The target is the phage infection protein from Limosilactobacillus, possibly just one domain of it: MATIYYADETTNFFKGTNIVDGEYQLKGNETFENPTGKLEPAKLVNGSWIDATLEEHEAYLKAQQAEATKFLPVNNISAGDKAVNVLGVQVAKLTKDNLALTQLVNTLGQQVASMQKNNKENGGN

The starting design is a 90-residue minibinder: SPVFIARKERDGEIIEFTLELNALDIYILLQFARVIKEGRPGAREELFDYLKFLVKRQAERDAVPITDDDVDEAVDNLKDEVIEEFLKQL

Modelled complex:
């Protein structure tokens, strides 16, 4: 019994998982490689997951945010409450954008630290 | 941000994962708590549909295999805690 990870056949973005038996033959949009850790939505290229571009990631976040807002309870909301809802959605968007930027800065900091370590190991000896 | 642990049972095993809630999610849950407190018909069922969305989204993010029955079980185990917590915040 194993988990497979599959991409949408049109977009190649990660779409879901399935549990299969040990005799299962992978389709072209499937892999045993877990996509977690990639900038979402991970993209399947030659059996491996790669990061989304920043543009793809921003579109993904926007689509998720749009889908979530469809659940906001409506009706019986006064004009003042509607204004609070609009502001609440805008605050949530800004908070999410800030988190994404913070994660990007942390990733760059890790890359810089790795580059400094490699330089010391090559140049110091 | 509040953290909720979604639990499901499959063949005697318990699978847990954490709902990561952003500010929009918290805002939506507070609005559900408000309309539930006001006694709006159907508000609980709409909340449960939203919780299913959150569970599915987290399972996708964590790349955890999950069925519709698993989602329903996770929501059934989670729903009272969510309602209680967000009613306290009103």

The site has two main parts. One is a target helix carrying Q64, Q65, E67, A68 and F71, which runs into a loop at L72, P73 and V74. The binder covers this stretch with its first two helices, largely through aromatic and aliphatic side chains. The other is a patch of target strands and loops around T3, Y5, F14, I19 and P35, which meets the end of binder helix 2 and the loop after it.

All structures here are computed, and whether a substitution helps or hurts binding is a prediction that no experiment has checked. Each candidate is built on the best design so far, called the reference, and compared with it. Substitutions are always in the binder.

With Y50L, in helix 2, the candidate is expected to bind about as well as the starting design. Y50 rests against target F71, and the smaller leucine still reaches that ring. Binder I28 also picks up F71, while binder Q31 loses target L72. A nonpolar contact seems to be enough here, but with no gain the tyrosine stays.

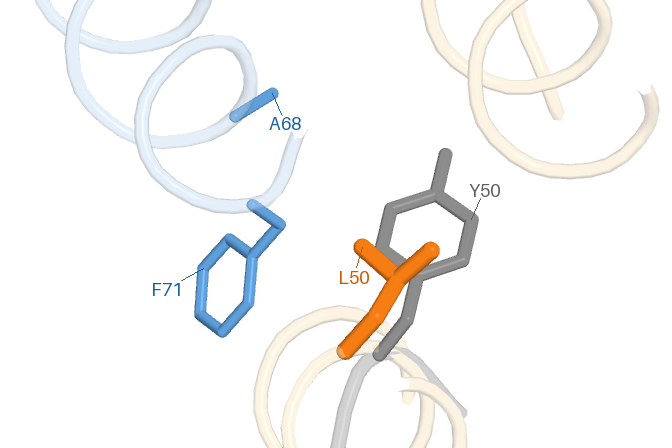
Y50L beside target A68 and F71, with the old side chain in gray, the new one in orange and target residues in blue. These views use one predicted model apiece and draw its polar contacts as dashes; a bond that most other predictions lack is treated as absent in the text.

F53Q, also in helix 2, leaves predicted binding essentially unchanged. The phenylalanine lies across target E67, A68 and F71, whereas glutamine keeps only F71 as the binder shifts. The contacts do not explain why giving up that packing costs so little. The starting design remains the reference.

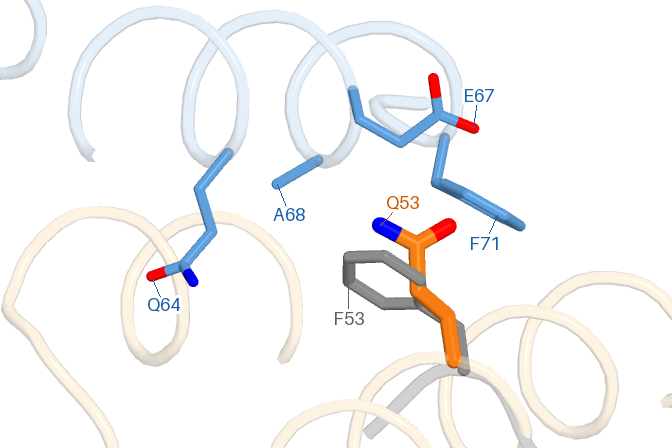
F53Q with target Q64, E67, A68 and F71.

The F32P candidate, altered in helix 1, is expected to be a weaker binder and is set aside. F32 sits against target F71 and P73, while proline makes no lasting contact. The binder moves and gains some contacts elsewhere, but its Y27, Q31 and V35 lose their packing against target N85, L72 and P73, respectively. Proline lacks the backbone NH that a helix needs, so distortion probably adds to the loss of the ring.

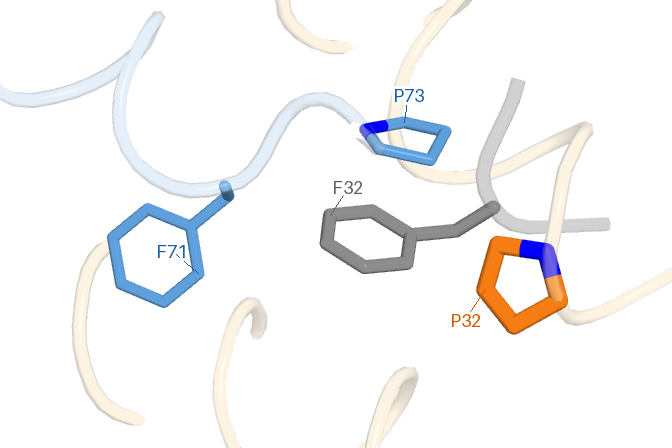
F32P with target F71 and P73.

R57K, in helix 2, makes no appreciable difference to predicted binding and is not kept. Despite a shift in the pose, lysine leans on target Q64 as arginine does. Both side chains are long and positively charged, which may be why either serves.

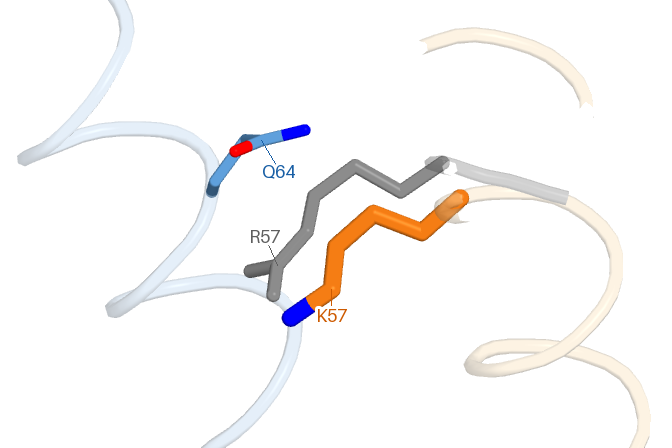
R57K next to target Q64.

In helix 1, L24F gives a candidate expected to be on a par with the reference. Leucine touches target Q65 and V89. With the binder repositioned, phenylalanine keeps Q65 and trades V89 for target A68 and T69. This looks like an even exchange of packing, and L24 stays.

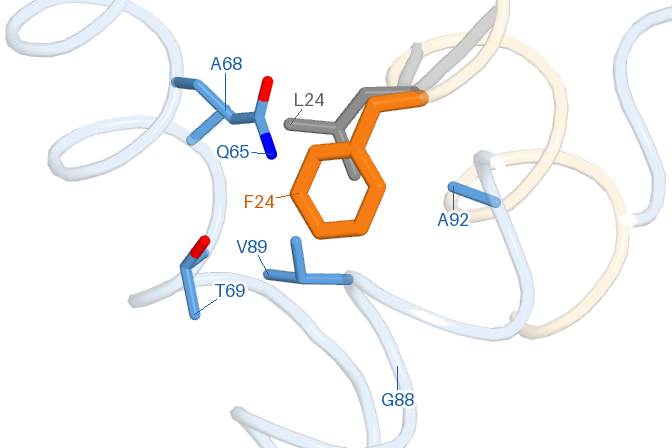
L24F with target Q65, A68, T69, G88, V89 and A92, the old binder overlaid on the new pose.

R40H, in the loop after helix 1, is expected to make the binder neither stronger nor weaker. Arginine donates a hydrogen bond to the backbone of target V74; the shorter histidine lies against target N76 in a shifted pose. The new contact may offset the lost one, or neither may matter much. R40 is retained.

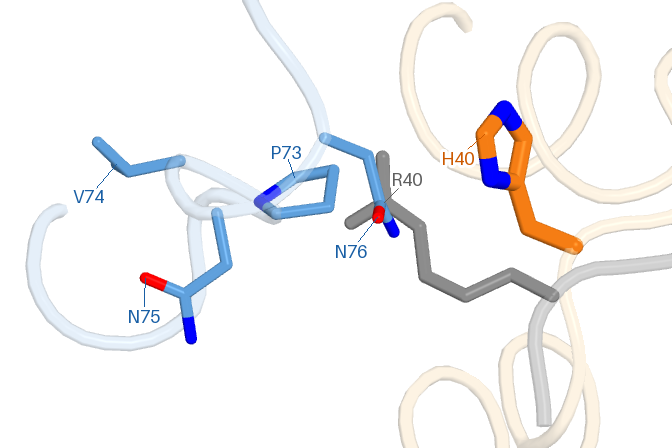
R40H with target P73, V74, N75 and N76.

A weaker binder is expected from A63M, in the loop after helix 2, so it is dropped. Alanine tucks its methyl group against target Y5 and P35. Methionine keeps P35 but contacts target F14 in place of Y5. Since both side chains are nonpolar, the likely problem is size.

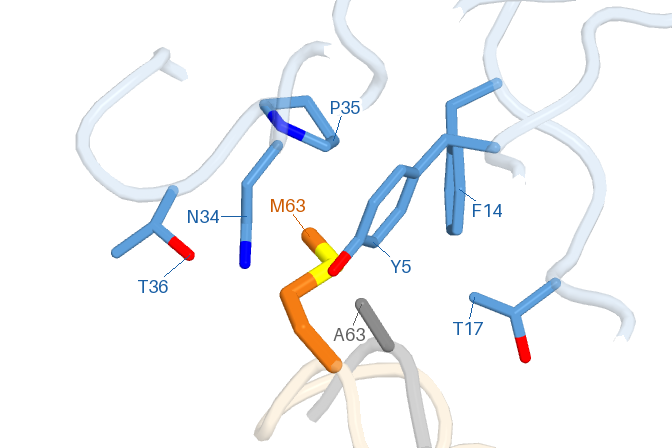
A63M among target Y5, F14, T17, N34, P35 and T36.

At the same position, the A63N candidate is expected to be a much weaker binder. Asparagine forms hydrogen bonds to target N34 and T36 but gives up the packing on Y5 and P35, and binder Q31 loses target L72. An amide must shed water to make such bonds, so they may not repay the lost fit. Together with the methionine result, this suggests a spot suited to a small nonpolar residue, and A63 stays.

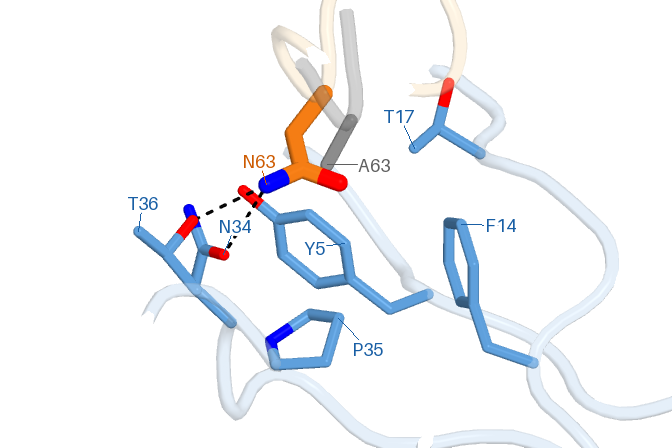
A63N among target Y5, F14, T17, N34, P35 and T36.

With F53Y, in helix 2, the candidate is expected to be a stronger binder. The ring still covers target E67, A68 and F71, and the added hydroxyl forms a hydrogen bond to the backbone of target Q64. As the pose adjusts, binder R61 gains packing and a salt bridge with target E40, while binder L24 and Y27 stop packing against target V89 and N85. Unlike glutamine, tyrosine adds a polar bond while preserving the ring's contacts, a plausible source of the gain along with the salt bridge. This candidate becomes the reference.

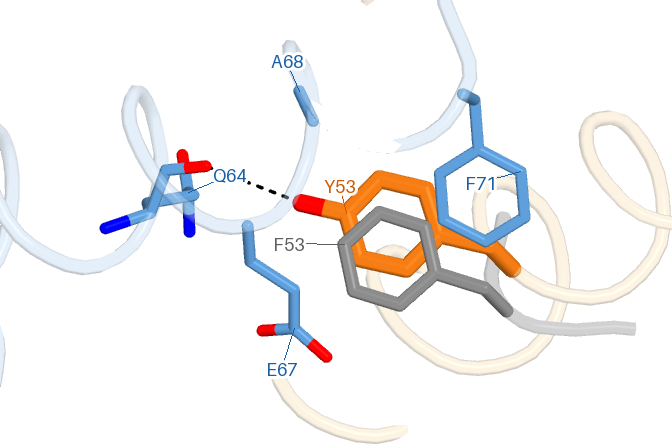
F53Y with target Q64, E67, A68 and F71.

D49A, in helix 2, is predicted to match the new reference and is not carried forward. Aspartate only grazes target F71, and alanine does the same after a shift in the pose. The charge here apparently contributes little.

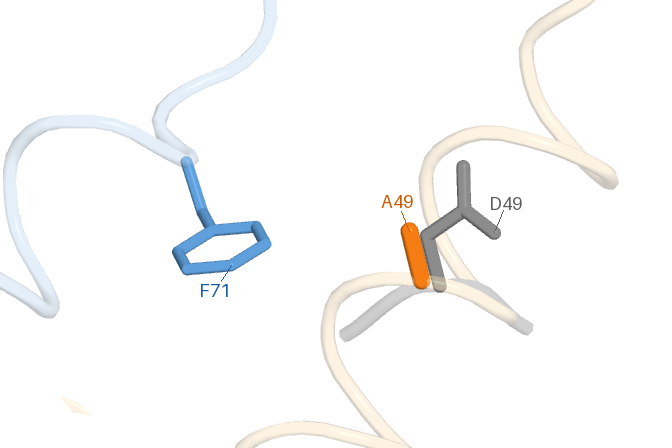
D49A near target F71.

Predicted binding holds steady with R61Y, near the end of helix 2. Arginine lies against target E40, forms a salt bridge with it and donates a hydrogen bond to target Q64. Tyrosine keeps just the E40 packing as the binder shifts. The polar contacts thus seem dispensable, perhaps because water competes for them. The reference keeps R61.

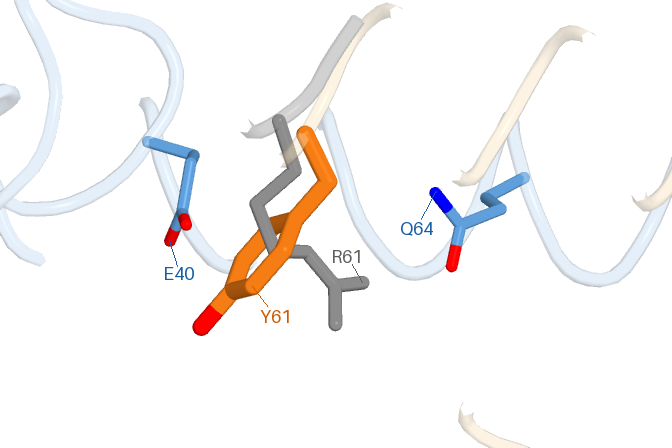
R61Y with target E40 and Q64.

E60R, a charge reversal in helix 2, is expected to yield a stronger binder. In the reference, glutamate merely brushes target F14 and K15. With some movement of the binder, arginine packs against F14 and forms a hydrogen bond to its backbone. Its longer reach and its ability to donate to a backbone carbonyl, which a carboxylate cannot do, probably account for the improvement. The reference now carries F53Y and E60R.

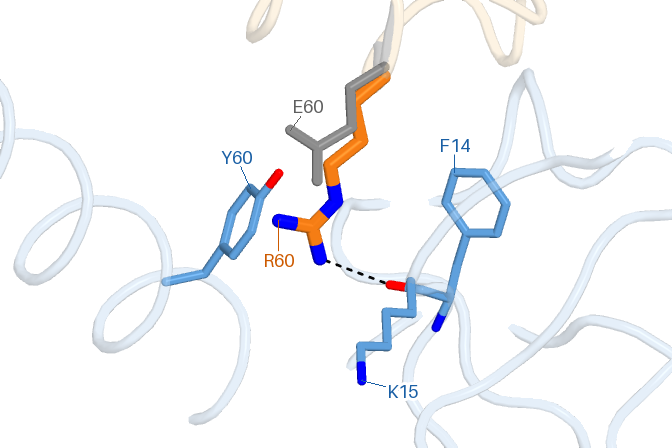
Binder E60R with target F14, K15 and Y60.

The D62L candidate, changed at the end of helix 2, is expected to be a weaker binder and is discarded. Both aspartate and leucine make only glancing contact with target T36, yet the binder adopts a different pose. The local contacts do not explain the loss.

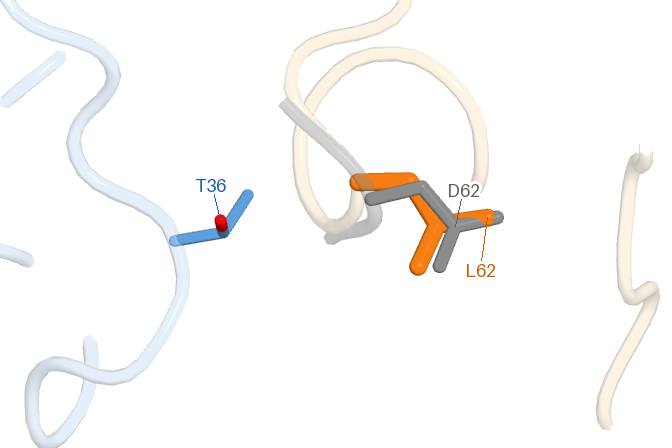
D62L near target T36, the old binder overlaid on the new pose.

With D62N, a much weaker binder is expected. Asparagine also hardly reaches target T36, but the pose shifts and binder R60 loses its hydrogen bond to the target F14 backbone. New contacts appear elsewhere, from binder F4 to target V105 and T102 and from binder A6 to target G109. Both substitutions at this position remove a negative charge, so the aspartate may help hold this end of the helix in a useful arrangement. D62 stays.

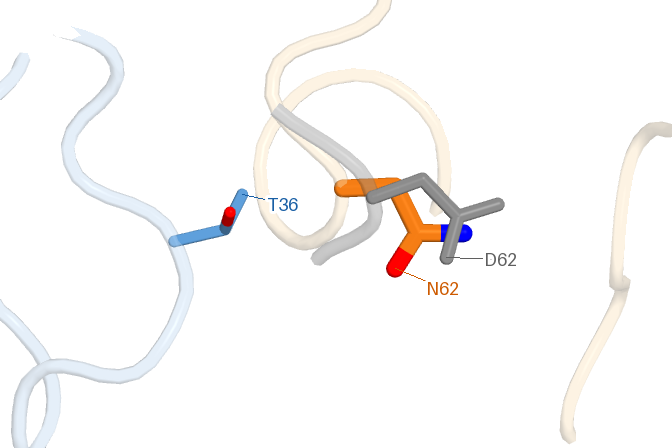
D62N near target T36, with the old binder superimposed on the new pose.

L47Y, in helix 2, is expected to bind much like the reference and is not adopted. Neither side chain has a persistent contact with the target. Binder A23 gains a contact with target T95, with no evident benefit.

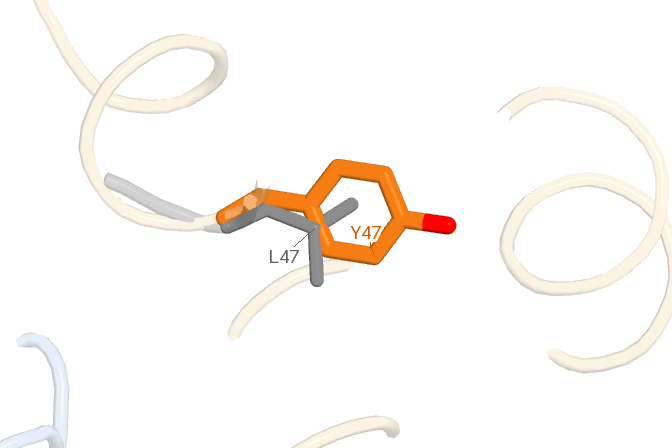
L47Y with the old binder overlaid on the new pose and no target residue close enough to draw.

In helix 1, L24D is expected to produce a far weaker binder, so leucine is kept. L24 rests on target Q65, and aspartate keeps that contact and adds a hydrogen bond to it. The pose shifts, bringing binder F4 and I15 against target V105 and A113, and binder R10 close to the like-charged target K117. Since phenylalanine is tolerated here on the starting design, a likely cost is partly burying a charge where a hydrophobic group sat. Repulsion from K117 may add to it.

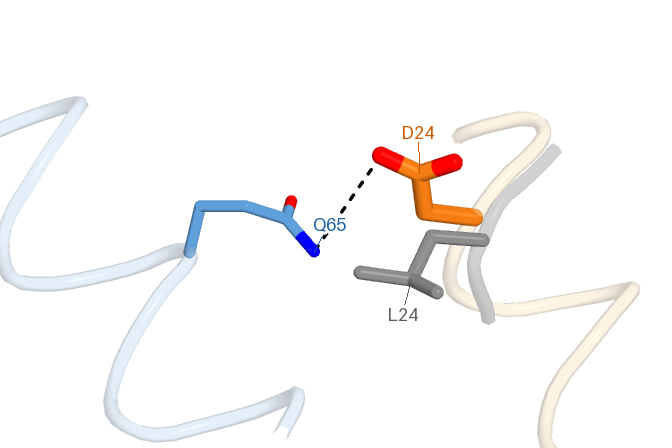
L24D beside target Q65, the old binder overlaid on the new pose.

No real change in binding is predicted for R40Q, and the reference stands. By now this loop arginine only skims target P73 and V74, and glutamine is similarly marginal at target V74 and N76. As with histidine, the result suggests a tolerant position at the rim.

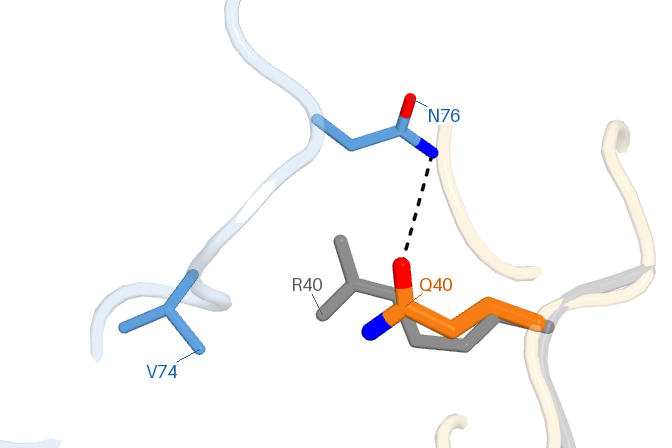
R40Q near target V74 and N76, with the old binder superimposed on the new pose.

The D76N candidate, altered in helix 3, is expected to be an equivalent binder and is not kept. Neither residue engages the target consistently. The pose shifts and binder L24 picks up target T69, which seems to count for little.

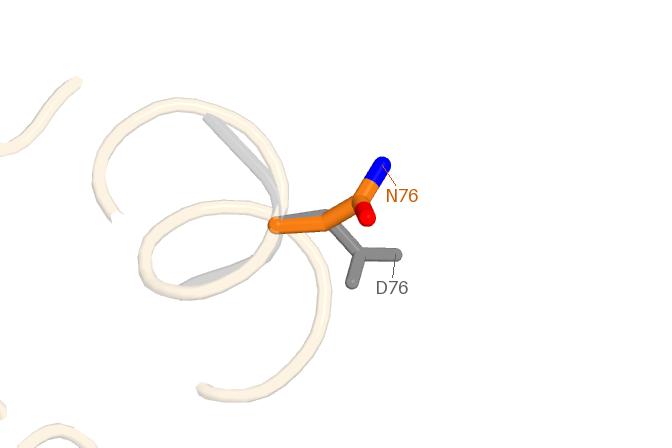
D76N with the old binder overlaid on the new pose and no target residue near enough to show.

The best design overall carries F53Y and E60R, has a confidently predicted interface and is expected to be a stronger binder than the start: SPVFIARKERDGEIIEFTLELNALDIYILLQFARVIKEGRPGAREELFDYLKYLVKRQARRDAVPITDDDVDEAVDNLKDEVIEEFLKQL

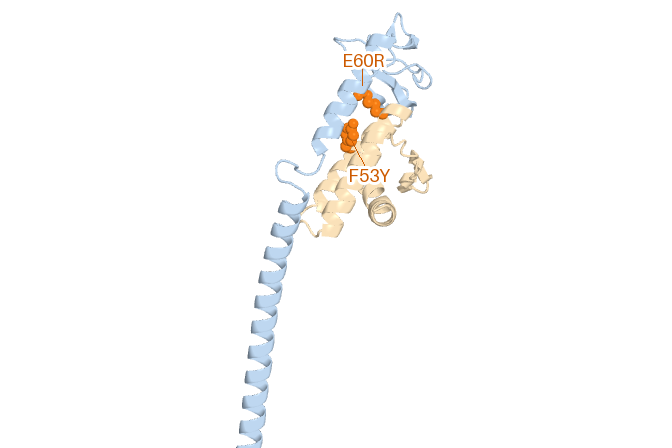
The final complex, with the target in pale blue, the binder in pale orange and the F53Y and E60R side chains as orange spheres.

Against this target, the predictions favor a largely hydrophobic binder face over target A68, F71, L72 and P73. Binder Y27, I28, Q31, F32, V35, Y50 and Y53 supply it, although positions 27, 28, 31 and 35 are untested. They also favor side chains that combine packing with a hydrogen bond to the target backbone: tyrosine at binder position 53, reaching target Q64, and arginine at 60, reaching target F14. On the strand and loop patch, a small alanine is preferred at binder position 63, near the untested P65 that covers target T3, T17 and I19. Binder position 24 does best with a hydrophobic residue, leucine or phenylalanine, and 62 with aspartate, despite its minimal contact.

Binder positions 40, 47, 49, 50, 57, 61 and 76 tolerate the substitutions tried. The predictions disfavor proline at 32, a negative charge at 24, larger residues at 63 and loss of the aspartate at 62. They also argue against adding a hydrogen bond at the expense of a well-fitting nonpolar side chain: A63N and L24D both do so, and both are expected to be much weaker binders.